The target was a 16S rRNA methyltransferase from a Bacillota bacterium.

Target sequence: MRDGSELIFETDAGVFSKGRVDRGTRELIKAIRLEDGESFLDLGCGWGPVGITMAVSCPRSEVWMVDVNERACELARANARANGADRAVVVCGDGLLAVDGRKFDVIATNPPIRAGKSVVYRLVEEARDHLKPGGRFYAVARTKQGAGSLRTFIRETFGNADEPEIGGGYRVIRAVR

Starting minibinder: EEEEFEEEEEDEDGDVTVTEASITSEDRVNYFEDTFFSDGRYVIRVFRGDLAAFRRWLRRRRR

Computed backbone of the complex, before any changes:
Amino acid sequence: MRDGSELIFETDAGVFSKGRVDRGTRELIKAIRLEDGESFLDLGCGWGPVGITMAVSCPRSEVWMVDVNERACELARANARANGADRAVVVCGDGLLAVDGRKFDVIATNPPIRAGKSVVYRLVEEARDHLKPGGRFYAVARTKQGAGSLRTFIRETFGNADEPEIGGGYRVIRAVR
Amino acid sequence: EEEEFEEEEEDEDGDVTVTEASITSEDRVNYFEDTFFSDGRYVIRVFRGDLAAFRRWLRRRRR
Repeated sequence: MRDGSELIFETDAGVFSKGRVDRGTRELIKAIRLEDGESFLDLGCGWGPVGITMAVSCPRSEVWMVDVNERACELARANARANGADRAVVVCGDGLLAVDGRKFDVIATNPPIRAGKSVVYRLVEEARDHLKPGGRFYAVARTKQGAGSLRTFIRETFGNADEPEIGGGYRVIRAVR
Repeated sequence: EEEEFEEEEEDEDGDVTVTEASITSEDRVNYFEDTFFSDGRYVIRVFRGDLAAFRRWLRRRRR
């Protein structure tokens, strides 16, 4: 890992306002541990803050970033170039189907809680199936918006769960395959 | 054995900076700072390493 880094991102300008930023991204970045030689998937990468930070912070890792939204993928690719992380692979596609046939050491997601429990829970199960043995899954959720039930489901799915970061009204849930 | 620090500040332009840091008794530093700018930019500054390297990194970040 480099001594230190500064990263600059363009977000979706005009929708970015004080107090409306999803601070779950910050807690997720703080929680993730990625080692040299490992593969990482940013599932639902948005404009790229998680995946790009991992690529810059762990230069010998393999980084994949997936989002279904074409504008988000365009922003993520531009942000990757701006931060010297253009080795990160950005795929515009439908969740884990976009990387089918691949397995990862680490998968991280800020899942679409508003899409409902069935969508989020299926995402958790599919993420488990795309992890290498001993691989780690990280998900972030608001404490007041179902983080407890998400943790329970993650624990049932993986057989374990802990919370490496809690802050700003968010909880990061980690599990090991 | 770990000291932790967290601060959130809003400046005159409405830009919000959150700084979080920890240092262990063995002088290992974890530092995370982000700023959400009112113009739509997001800046992250991160450091993990020893205290001497952290002090050098802080000095380099001053234009």

All structures and binding outcomes here were computed, and none was measured experimentally.

## Design 1

Val43Leu + Phe47His changed binder residues that lay against target Glu6 and Ile8, and target Asp3 and Gly4, respectively. As a result, predicted affinity decreased sharply. No reliable pose emerged to explain the loss, and the starting design remained the incumbent.

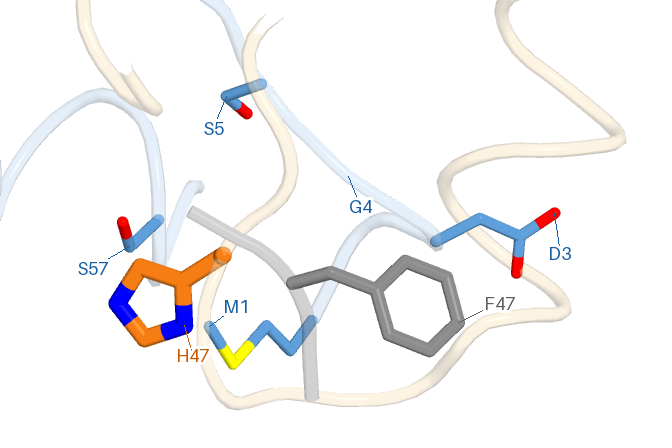
Phe47His is overlaid on the incumbent's pose, with the old side chain gray, the new one orange, and target residues, including Asp3 and Gly4, blue. Throughout, dashed lines are the polar contacts of just the one model drawn; only those that persist from model to model count as bonds in the text.

## Design 2

Gly14Gln + Val46Lys replaced a glycine without steady target contact and a valine whose backbone paired with target Ser5. With these edits in the binder, predicted affinity fell steeply, and both were dropped. The binder could not be placed confidently; lysine may have disturbed the strand pairing, or glutamine the fold.

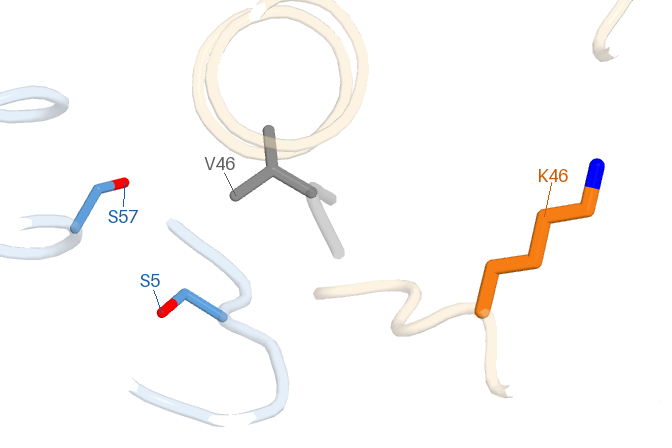
Val46Lys is overlaid on the incumbent's pose near target Ser5 and Ser57.

## Design 3

Arg48Phe + Trp57Phe removed an arginine touching target Met1, near the like-charged target Arg33, and a tryptophan resting on target Gly4. This sequence was predicted to bind more loosely and was set aside. Its pose was uncertain, but any relief of charge repulsion was apparently outweighed.

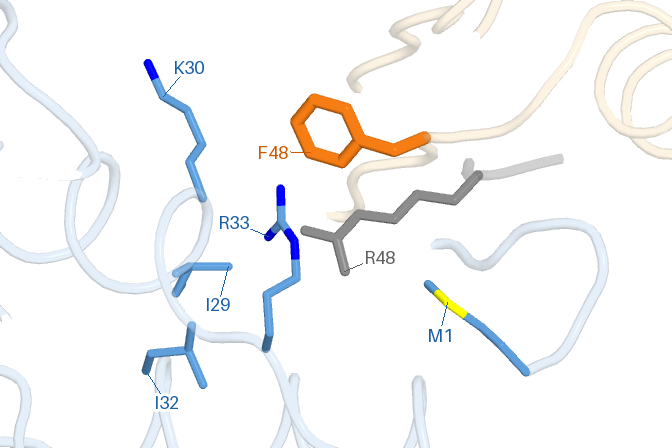
Arg48Phe is overlaid on the incumbent's pose near target Met1 and Arg33.

## Design 4

Glu10Asp + Asp34Gln altered a glutamate with no steady target partner and an aspartate salt-bridged to target Arg26. Modelled binding suffered badly, and the incumbent stayed. No dependable pose was found. Neutral glutamine cannot form a salt bridge, which may have mattered when nothing compensated for it.

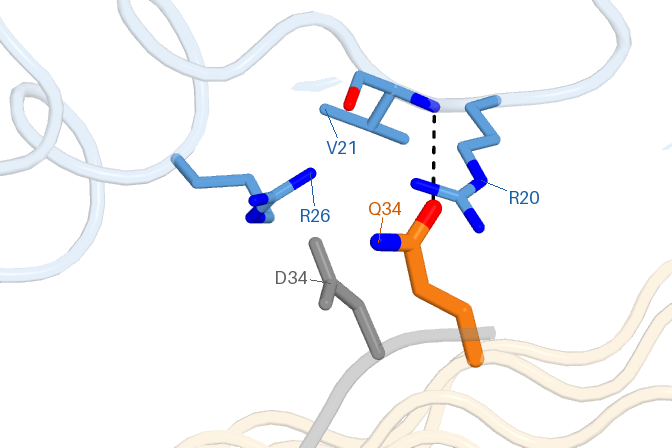
Asp34Gln is shown with target Arg20, Val21 and Arg26.

## Design 5

Tyr42Asn + Val46Leu edited residues whose backbones paired with target Phe9 and Ser5, respectively; the tyrosine also leaned on target Phe9 and Trp47. The model suggested far lower affinity, so neither edit was kept. New contacts were unresolved, though losing a ring beside two aromatic residues was a plausible cost.

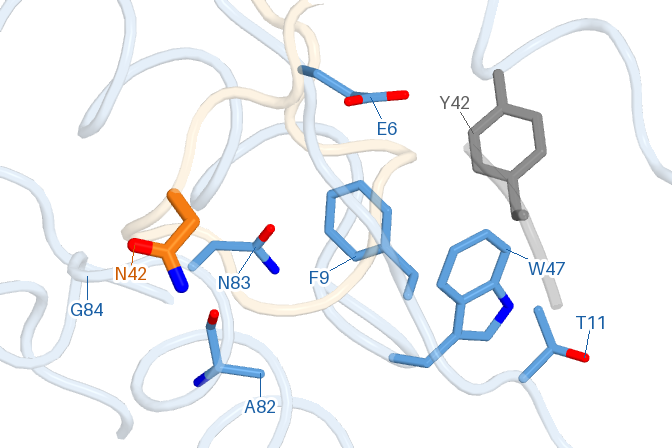
Tyr42Asn is overlaid on the incumbent's pose near target Phe9 and Trp47.

## Design 6

Glu7Ile + Phe36Arg replaced a glutamate lacking steady target contact and a phenylalanine touching target Phe16 and Val21. The predicted interface was worse than that of the incumbent, which stayed. No pose was convincing; a long, positive side chain may have suited this spot poorly.

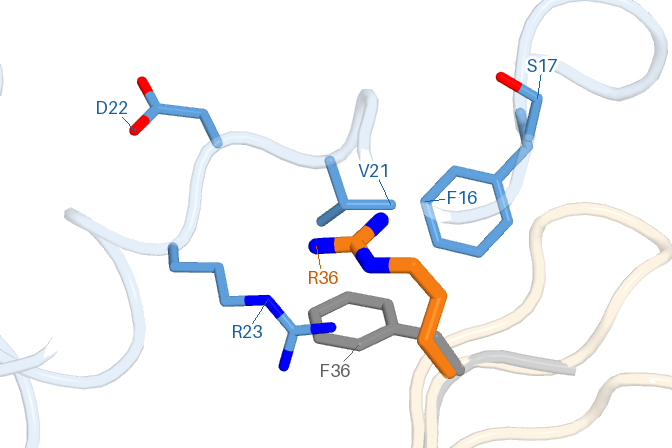
Phe36Arg is overlaid on the incumbent's pose near target Phe16, Val21 and Arg23.

## Design 7

Ile44Leu + Arg45Asn changed an isoleucine packed against target Leu7 and Phe9 and an arginine touching target Glu6. Predicted affinity roughly held, and the incumbent was retained. Binder Leu44 preserved the backbone bond and packing with target Leu7 but traded Phe9 for Thr53, while binder Asn45 still touched target Glu6. Leucine's similar size and hydrophobicity probably made it tolerable.

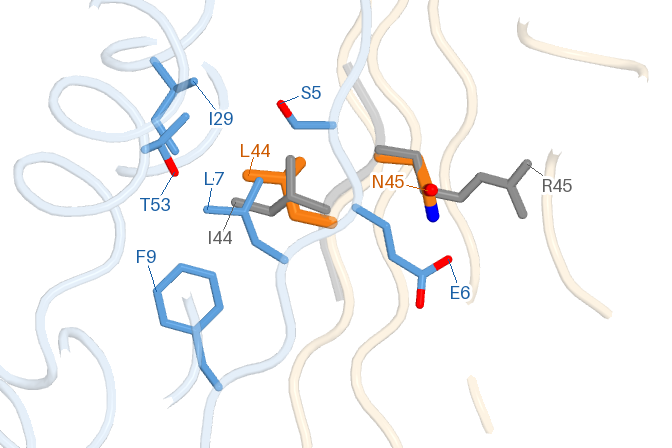
Ile44Leu + Arg45Asn is shown with target Glu6, Leu7, Phe9 and Thr53.

## Design 8

Val18Tyr + Phe36Asn replaced a valine against target Arg26 and the phenylalanine against target Phe16 and Val21. With the pair installed, predicted affinity rose, making this the incumbent.

Binder Tyr18 still lay against target Arg26. Binder Asn36 touched target Arg20 and Val21 and hydrogen-bonded to the latter's backbone, a possible source of the gain, although neither edit was tested alone. Elsewhere, binder Arg48 gained a hydrogen bond to the target Lys30 backbone, and binder Glu20 lost contacts, including a salt bridge to target Arg26 and a close approach to the like-charged target Glu27.

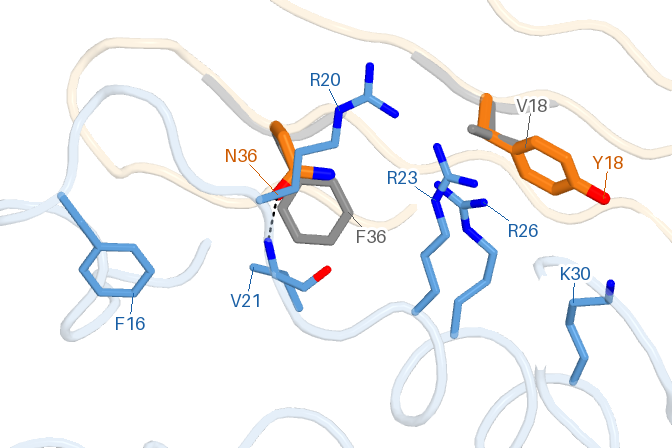
Val18Tyr + Phe36Asn is shown with target Arg20, Val21 and Arg26.

## Design 9

Asn36Glu + Trp57Lys changed the asparagine bonded to target Val21 and the tryptophan on target Gly4. This sequence bound far more loosely in the prediction and was discarded. Its placement was unclear. Glutamate may have been too long for the backbone bond, or the binder's helix may have needed tryptophan's bulk.

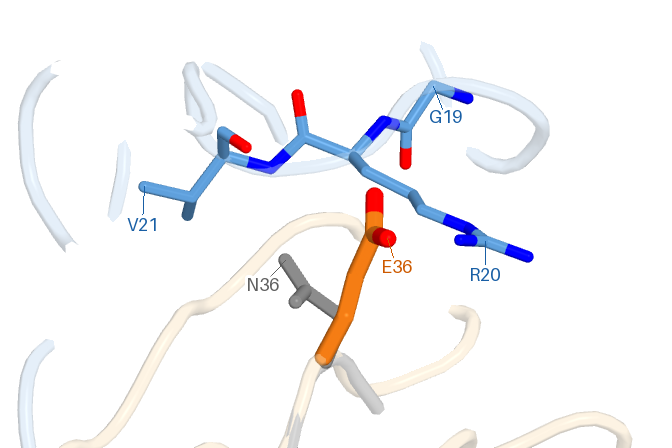
Asn36Glu is overlaid on the incumbent's pose near target Arg20 and Val21.

## Design 10

Val43Thr + Ile44Lys replaced side chains touching target Ile8 and Phe9, respectively. Computed binding suffered heavily, and neither edit was carried forward. There was no trustworthy pose, but burying lysine's charge among hydrophobic residues would probably be costly.

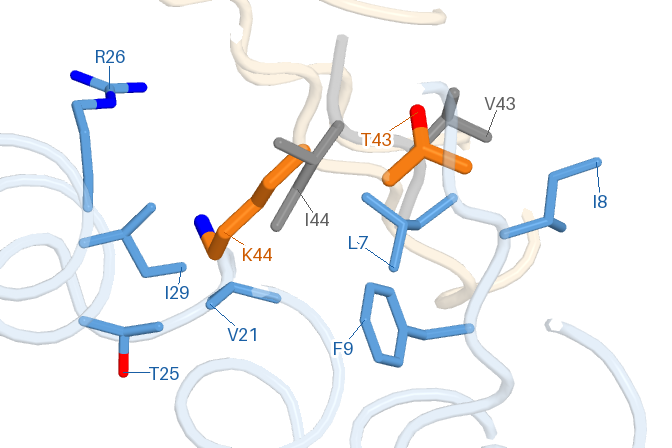
Val43Thr + Ile44Lys is overlaid on the incumbent's pose near target Leu7, Ile8 and Phe9.

## Design 11

Glu8Val + Gly40Tyr edited a glutamate salt-bridged to target Arg23 and a glycine whose backbone hydrogen-bonded to target Thr11. The model put affinity far below that of the incumbent, which stayed. With the pose unresolved, the lost charge and crowding at the glycine site were both possible causes.

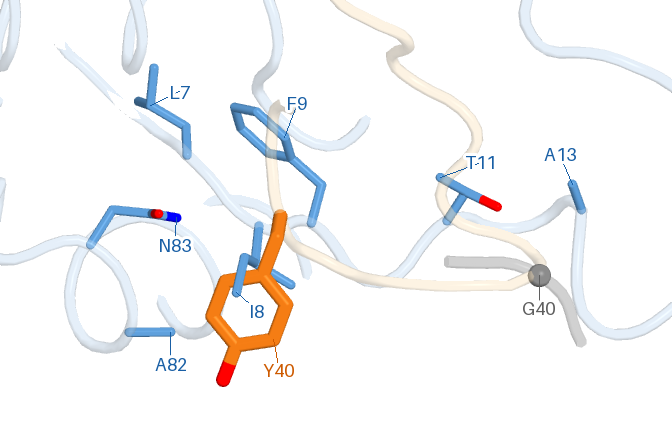
Gly40Tyr is overlaid on the incumbent's pose near target Phe9 and Thr11.

## Design 12

In Ile44Asn + Arg48Phe, the old isoleucine had contacted target Leu7 and Phe9, while the arginine had hydrogen-bonded to target Asp3 and Lys30 and touched target Arg33. The predicted interface was far worse than the incumbent's, and the pair was dropped. No reliable pose remained; lost hydrophobic packing or lost arginine contacts could have contributed.

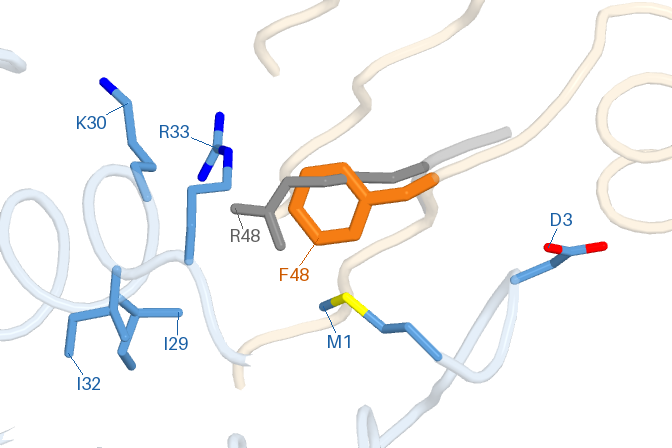
Arg48Phe is overlaid on the incumbent's pose near target Asp3, Lys30 and Arg33.

## Design 13

Asp34Phe + Asn36Asp replaced the aspartate bridged to target Arg26 and the asparagine against target Arg20 and Val21. Predicted affinity increased as a result, and this design became the incumbent.

Binder Phe34 lay across target Arg26, Ile29 and Lys30, while binder Asp36 kept the asparagine's contacts. The ring probably suited the isoleucine and the hydrocarbon stems of the two basic residues, though its contribution was not isolated. Binder Glu8 gained a salt bridge to target Arg26, and binder Gly14 and Tyr18 gained hydrogen bonds to target Arg20 and Lys30, respectively. Binder Phe32 and Tyr42 lost some packing.

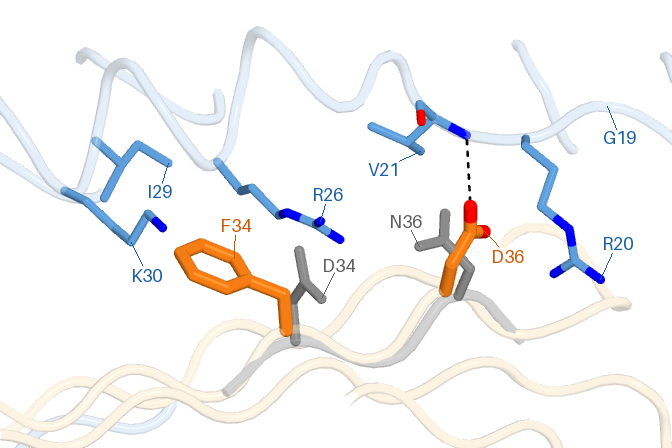
Asp34Phe + Asn36Asp is shown with target Arg20, Val21, Arg26, Ile29 and Lys30.

## Design 14

Gly14Asp + Phe34Leu changed the glycine bonded to target Arg20 and the ring spanning target Arg26, Ile29 and Lys30. With both in place, predicted affinity fell greatly, and the incumbent stood. New contacts could not be assigned. Leucine may have covered the patch less well, or aspartate strained a backbone shape that favored glycine.

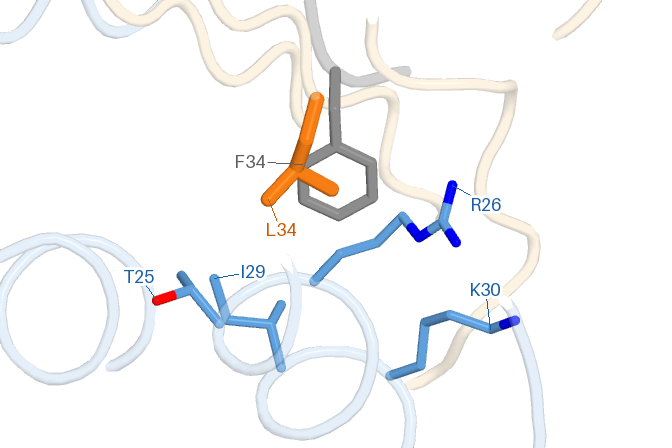
Phe34Leu is shown with target Arg26, Ile29 and Lys30.

## Design 15

Val16Ser + Ile44Gln replaced a valine that only grazed target Arg20 and the isoleucine against target Leu7 and Phe9. The sequence was predicted to bind much more loosely and was not kept. Binder Ser16 hydrogen-bonded to target Arg20. Binder Gln44 retained its backbone pairing and bonded to target Thr53, but lost the hydrophobic packing. The new bonds apparently could not offset this, together with the loss of binder Glu8's bridge to target Arg26.

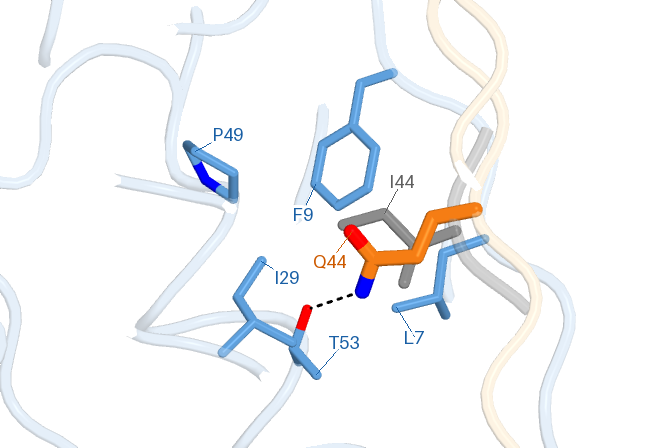
Ile44Gln is shown with target Leu7, Phe9 and Thr53.

## Design 16

Asn30Glu + Val43Arg changed an asparagine brushing target Arg33 and a valine on target Ile8. Modelled binding improved, giving a new incumbent. Binder Glu30 formed a salt bridge with target Arg33, and binder Arg43 lay along target Glu6 and Ile8. Each edit placed a charge near its opposite, so either or both may have helped.

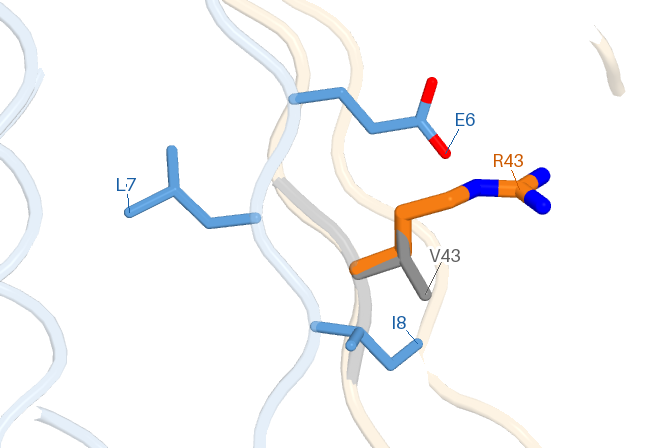
Val43Arg is shown with target Glu6, Leu7 and Ile8.

## Design 17

Ile44Val + Trp57Phe shrank the isoleucine against target Leu7 and Phe9 and the tryptophan on target Gly4. The model suggested much lower affinity, and the incumbent stayed. Binder Val44 kept its backbone bond and its contact with target Phe9 but no longer packed against target Leu7; binder Phe57 still touched target Gly4. That small change did not fully explain so large a drop.

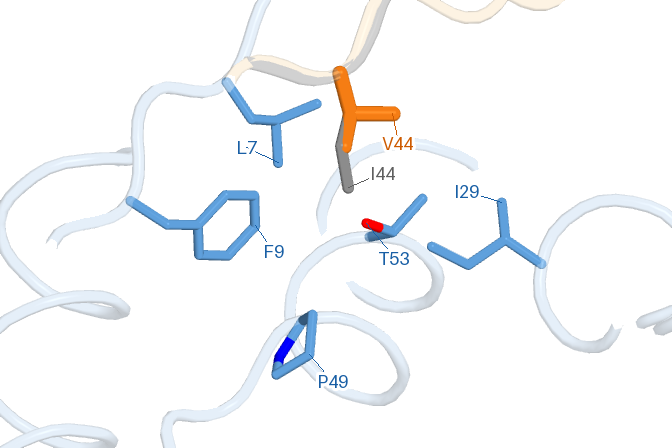
Ile44Val is shown with target Leu7 and Phe9.

## Final design

Design 16 was the best overall, with predicted binding far better than at the start. It carried Val18Tyr + Asn30Glu + Asp34Phe + Phe36Asp + Val43Arg, and its interface was modelled with confidence.

Final sequence: EEEEFEEEEEDEDGDVTYTEASITSEDRVEYFEFTDFSDGRYRIRVFRGDLAAFRRWLRRRRR

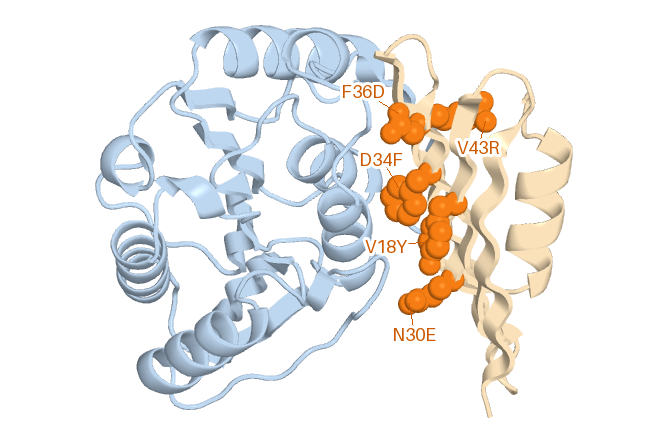
The final complex is shown with the target pale blue, the binder pale orange, and side chains differing from the start as orange spheres.

## What the predictions favored

The predictions favored a binder strand pairing through the backbones of Gly40, Tyr42, Ile44 and Val46 with target Thr11, Phe9, Leu7 and Ser5. Along it, they favored isoleucine or leucine at binder position 44, and retained an aromatic ring at 42 against target Val21 and Trp47. Binder arginines at 43 and 45 lay beside target Glu6, though asparagine was tolerated at 45. Binder Phe47 and Trp57 covered target Gly4.

On the target's basic surface, the favored arrangement was aromatic rings flanked by acids. Binder Tyr18, Phe32 and Phe34 together covered target Arg26, Ile29 and Lys30. Binder Glu8 bridged to target Arg23 and Arg26, and binder Glu20, Glu30 and Asp36 to target Lys30, Arg33 and Arg20, respectively. Binder position 36 did best with a short polar side chain reaching the target Val21 backbone.

The predictions argued against polar or smaller residues at binder position 44, long charged ones at 36, and replacing binder Gly14, Phe34, Gly40, Tyr42, Val46, Phe47, Arg48 or Trp57. Because every design paired two edits, these single-position preferences remained inferences.